Interviewer: Our starting design is a 70-residue minibinder: MITFPAFAAEAAPLVLEYAGENGDPDFDVNDPDTVLEHLRAVLREEYGDEDAALLTAILGRSFLREIRAQ

Its target is a VapC family toxin of a type II toxin-antitoxin system, from the Terrabacteria group: MAFYYVDSSALVKRYIRETGSAWVVSLFDPTLNNDVLISAITGVEIVAAIIRRGRGPSISTTDATAACFQFRSDLQSDYQVVELTDSIINSAMALAETYALRGYDAVQLATGCAINDLCTSNSLPPLTFVSADNELNAAAASEGLIVENPNSYP

The two are predicted to dock like this:
Amino acid sequence: MAFYYVDSSALVKRYIRETGSAWVVSLFDPTLNNDVLISAITGVEIVAAIIRRGRGPSISTTDATAACFQFRSDLQSDYQVVELTDSIINSAMALAETYALRGYDAVQLATGCAINDLCTSNSLPPLTFVSADNELNAAAASEGLIVENPNSYP
Amino acid sequence: MITFPAFAAEAAPLVLEYAGENGDPDFDVNDPDTVLEHLRAVLREEYGDEDAALLTAILGRSFLREIRAQ
């Protein structure tokens, strides 16, 4: 059993086959009992990413619709959703300033940091921050988070 | 370091006591929404509103498993 916070750049790999998809899918093996946390904004990002892919050449509109349906189902069973608190939003603004992150990336990082800080201050296990975005991962490592990148796996 | 199940096991009797003291007829150990609402309410007293929300998300699955075992 391990504790993961999964950024949208990694989570999309569960729904669209690409580099690292097998590794991301393996996090949800029911025999592992991993805990997976996502931000409240992640649902919007995943649906948008899938639908945009369906309007391009890489997957069909039918496959995109099916993937969104699967994601909405998984949202009810597989993910713990972290709400956006005022502290998280304020921290995201500071992180965007410090690391020049895109707005949604700053929110993802601020959320991961808030969870990790709360865990360590309560003697709970630290999270592993999962993201396929190199700039976000560099910022996460600078903030002291344990980082995994699905692109490092076949 | 304490595990998520161990934290959940310490919180579960507090949540059951809270539900009993408030006489909430809608509390159902098999309904995740009611269980997590009560967990957040119990945690709010010690941690404040924002941290209680975060801890509820962190503990969610461990707590749902633990309280059903009580």

How does the binder sit?

Designer: Its third helix lays Leu54 and Ile58 on a hydrophobic patch that includes target Val82, Ile115 and Leu118. Binder Met1, Phe4 and Phe7 gather around target Leu124, in a neighboring loop. All structures and binding changes here come from computation, not measurement.

Interviewer: What do Met1Arg, Ile2Glu and Phe7Ile do?

Designer: The mutant underperforms in silico, so the start remains the incumbent, the design to build on and beat. Arg1 meets target Ser123 instead of Leu124 through Pro126, Glu2 loses a backbone hydrogen bond to target Ser123, and Ile7 still reaches target Leu124. Charges may suit this largely nonpolar loop poorly.

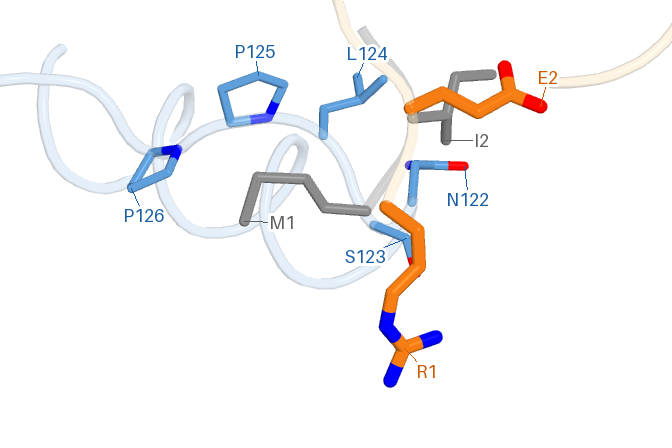
Met1Arg and Ile2Glu by target Ser123 to Pro126, with old side chains gray, new ones orange and target residues blue. Throughout, dashed lines are the polar contacts of just the one model drawn; only those that persist from model to model count as bonds in the text.

Interviewer: What about Leu14Arg with Leu54Val?

Designer: Predicted affinity increases, making this the incumbent. Val54 keeps target Val82 and Leu118 and trades Ala114 for Ile115, while position 14 has no lasting contact either way. The shorter side chain may seat the helix better, though neither swap is tested alone here.

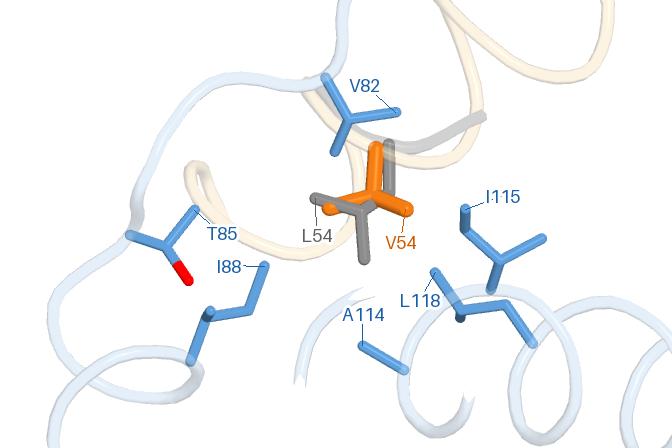
Leu54Val among target Val82, Ala114, Ile115 and Leu118.

Interviewer: And Thr3Met, Arg40Ala and Tyr47Met?

Designer: The modelled interface deteriorates sharply. Met3 finds target Pro125, but Arg40's salt bridge to target Glu83 and Tyr47's hydrogen bond to target Asn122 both vanish. Those polar links probably outweigh the new packing.

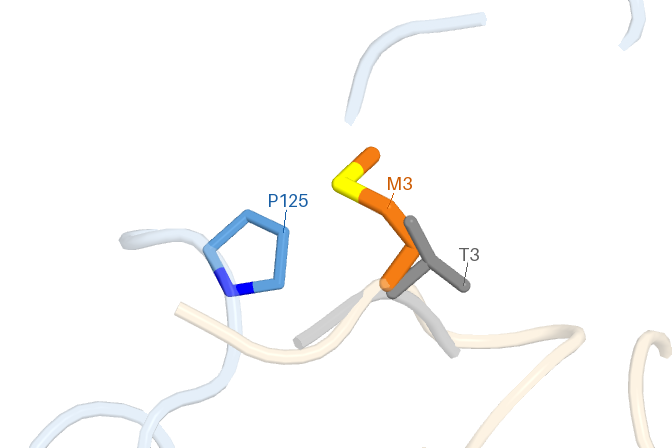
Thr3Met beside target Pro125.

Interviewer: How do Phe4Pro and Val54Leu fare?

Designer: Predicted affinity decreases. Pro4 gives up the phenyl ring's contacts with target Cys119 and Leu124, although it gains target Met1. The restored Leu54 adds target Ile88 and Ala114, so touching more residues doesn't guarantee a better design.

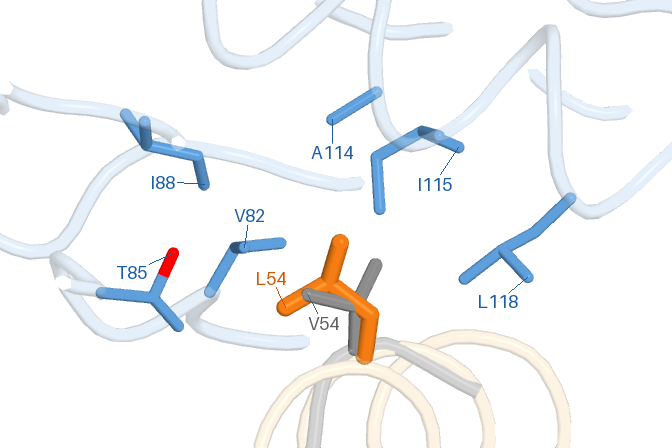
Val54Leu among target Val82, Ile88, Ala114 and Leu118.

Interviewer: Suppose we make Thr3Ser and Phe7Asp?

Designer: That mutant underperforms badly in silico. Phe7 rests against target Asn122 and Leu124, whereas neither Asp7 nor Ser3 has a stable partner, and binder Met1 leaves the target loop. A carboxylate is probably a poor neighbor for that leucine.

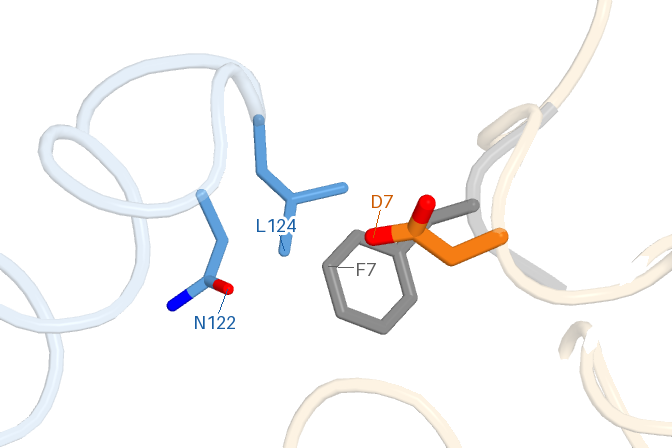
Phe7Asp near target Asn122 and Leu124.

Interviewer: What follows from Tyr47Phe, Asp51Pro and Arg61Glu?

Designer: A large decrease in predicted affinity. The binder cannot be placed reliably, so there are no new contacts to interpret. Plausibly, Phe47 misses the hydrogen bond to target Asn122, proline disturbs the third helix, or Glu61 repels target Asp35, Arg61's salt-bridge partner in the incumbent.

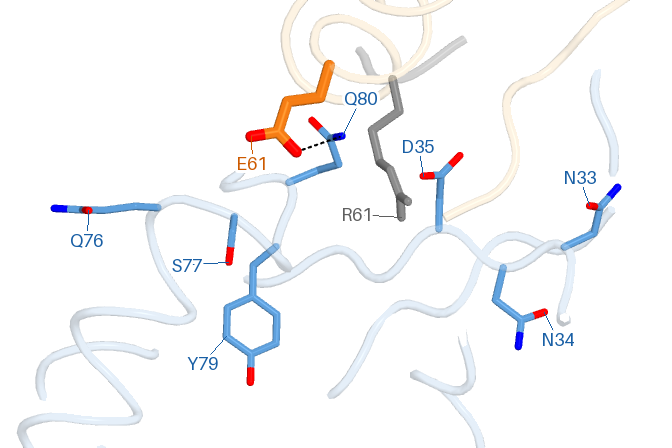
Arg61Glu with target Asn34, Asp35 and Gln80.

Interviewer: And Met1Glu with Val54Glu?

Designer: Predicted affinity falls steeply, and again the binder's placement is uncertain. Both swaps put charge where nonpolar side chains met the target. Burying glutamate among target Val82, Ile115 and Leu118 would likely strip its water without supplying a countercharge.

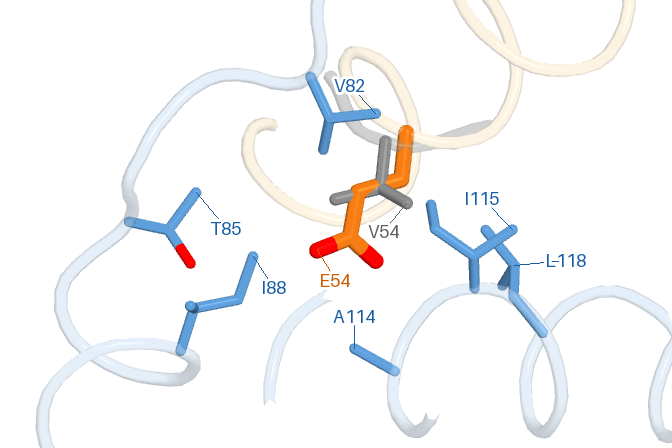
Val54Glu with target Val82, Ile115 and Leu118.

Interviewer: What happens with Phe4Leu and Tyr47Glu?

Designer: The modelled interface deteriorates. Leu4 retains target Phe3 and Leu124 but misses Cys119 and Pro125, and Glu47 only grazes target Asn122, without the hydrogen bond. Each aromatic ring seems to offer reach that its replacement lacks.

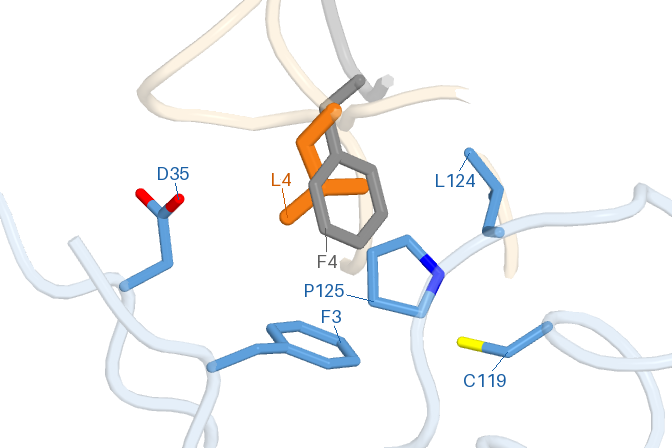
Phe4Leu near target Phe3, Cys119, Leu124 and Pro125.

Interviewer: How about Phe4Asn with Glu50Asp?

Designer: It underperforms the incumbent in silico. Asn4 abandons the ring's hydrophobic partners for target Met1, while the binder's own Met1 slips off the target loop. Asp50 keeps hydrogen bonds to target Ser87, so I suspect position 4, though this mutant cannot separate the swaps.

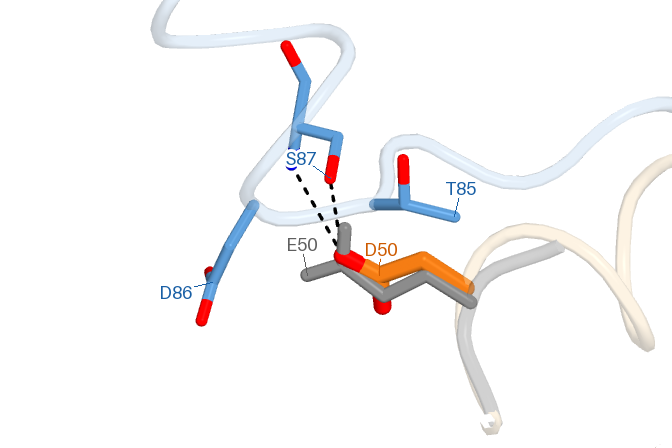
Glu50Asp beside target Thr85, Asp86 and Ser87.

Interviewer: And Gly20Ala, Asp24Ser and Glu50Asp?

Designer: This mutant outperforms the incumbent in silico and replaces it. Glu50 hydrogen-bonded to target Asp86's backbone but sat near its negative charge. The shorter Asp50 gives up that bond and apparently the repulsion, while still bonding to target Ser87's backbone and side chain. Positions 20 and 24 have no persistent target contact, but could contribute through the binder's fold.

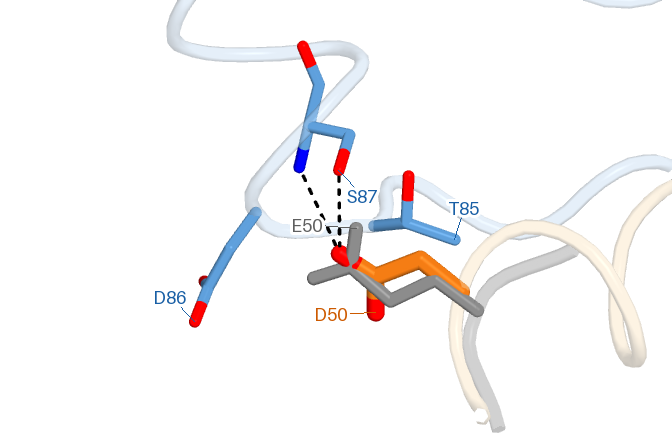
Glu50Asp alongside target Thr85 to Ser87.

Interviewer: What do Ile2His, Phe4Val and Phe7Leu give?

Designer: Lower predicted affinity. Leu7 preserves its predecessor's partners, but His2 loses the backbone bond to target Ser123, and Val4 falls short of target Cys119 and Pro125. Being hydrophobic may not suffice at position 4.

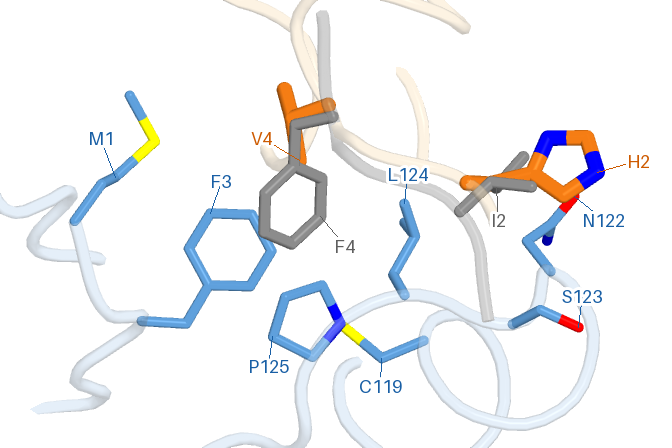
Phe4Val and Ile2His near target Phe3, Cys119 and Ser123 to Pro125.

Interviewer: What about Phe7Asp with Tyr47Phe?

Designer: The modelled interface deteriorates markedly. Asp7 disengages from target Asn122 and Leu124, and binder Met1 again lets go of the loop. Phe47 still leans on target Asn122 but has no hydroxyl for a hydrogen bond.

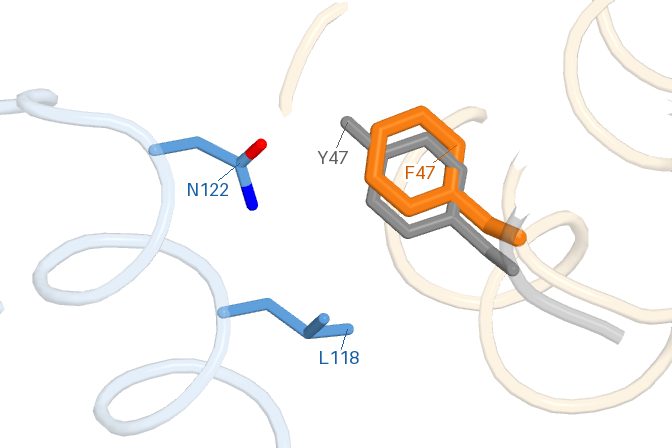
Tyr47Phe by target Leu118 and Asn122.

Interviewer: And Ile2Leu together with Phe7Asp and Tyr47Phe?

Designer: Predicted affinity drops far below the incumbent's. All three new residues merely brush the target, and the hydrogen bonds to target Asn122 and Ser123 disappear. Every mutant carrying Asp7 loses binder Met1's packing, suggesting that Phe7 helps hold the N-terminus in place.

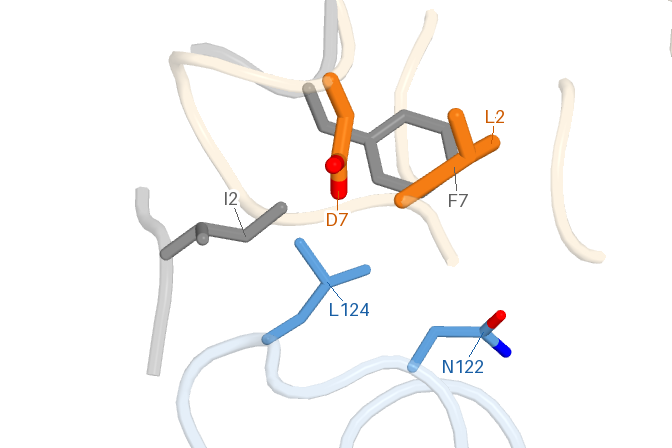
Ile2Leu and Phe7Asp near target Asn122 and Leu124, with the old binder overlaid on the new pose.

Interviewer: How do Asp50Leu, Ala53Leu and Ile58Val fare?

Designer: They underperform by a wide margin in silico. Leu50 loses the hydrogen bonds to target Ser87, and Val58 exchanges target Cys119 for Leu37. Leu53 only skims target Glu83, where alanine fitted closely, and binder Arg40 loses its salt bridge. Added bulk may push this edge apart.

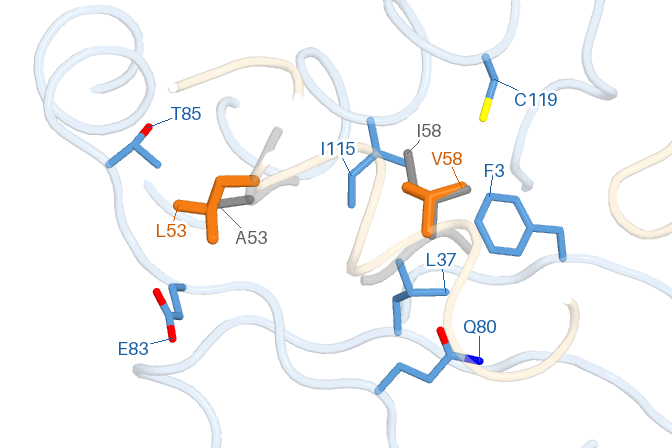
Ile58Val and Ala53Leu with target Phe3, Leu37, Glu83 and Cys119.

Interviewer: Suppose we make Ile2Leu and Phe4Tyr?

Designer: Predicted affinity decreases greatly, which the contacts don't fully explain. Leu2 keeps the backbone bond to target Ser123 but loses Leu124. Tyr4 loses target Cys119 yet gains a hydrogen bond to target Pro125's backbone. Perhaps its hydroxyl is costly to bury.

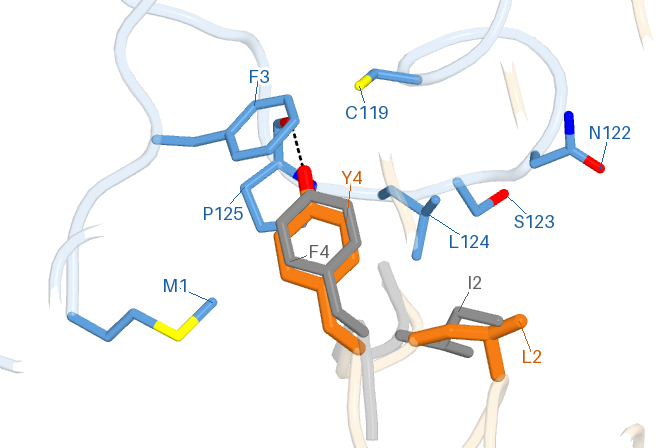
Phe4Tyr and Ile2Leu near target Cys119 and Ser123 to Pro125.

Interviewer: And Val54Leu with Arg61Tyr?

Designer: The modelled interface deteriorates severely. Tyr61 rests on target Asp35, forfeiting arginine's hydrogen bonds to the backbone of target Asn34, Ser77 and Asp78. Leu54 trades target Val82 and Ile115 for Ala114, and binder Asp50 loses its bonds to target Ser87, hinting that the helix shifts.

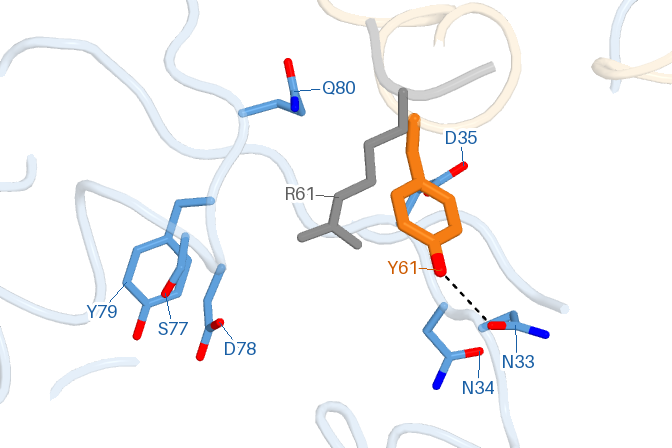
Arg61Tyr among target Asn34, Asp35, Ser77 and Asp78.

Interviewer: Which design comes out best overall?

Designer: The one carrying Leu14Arg, Gly20Ala, Asp24Ser, Glu50Asp and Leu54Val. It far outperforms the start in silico, with a confidently modelled interface: MITFPAFAAEAAPRVLEYAAENGSPDFDVNDPDTVLEHLRAVLREEYGDDDAAVLTAILGRSFLREIRAQ

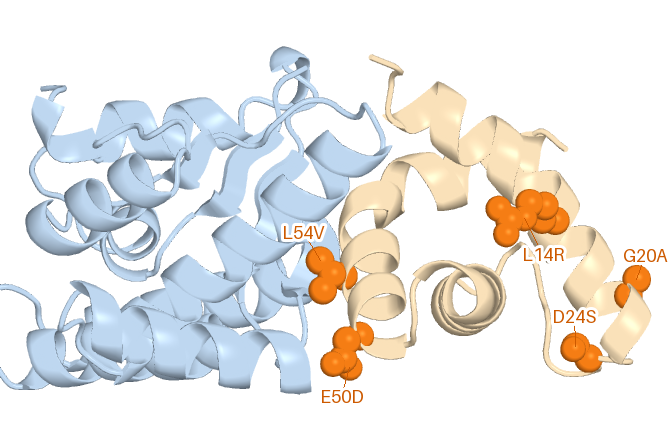
The final complex, with the target pale blue, the binder pale orange and side chains changed from the start as orange spheres.

Interviewer: So what does this target want from a binder?

Designer: The predictions favor compact nonpolar side chains at the center, with binder Val54 and Ile58 covering target Phe3, Val82, Ile115, Leu118 and Cys119. Around target Leu124, they favor phenylalanines at binder positions 4 and 7, supported by Met1 and Ile2.

At the rim, they favor matched polar groups: a short acid at 50 for target Ser87, Arg40 for target Glu83, Tyr47's hydroxyl for target Asn122, and Arg61 for the target's backbone carbonyls.

They disfavor charge at binder positions 1, 7 and 54, smaller or more polar residues at 4, bulk at 53, and removal of those polar links. Because the swaps come in groups, each preference for a single position remains an inference.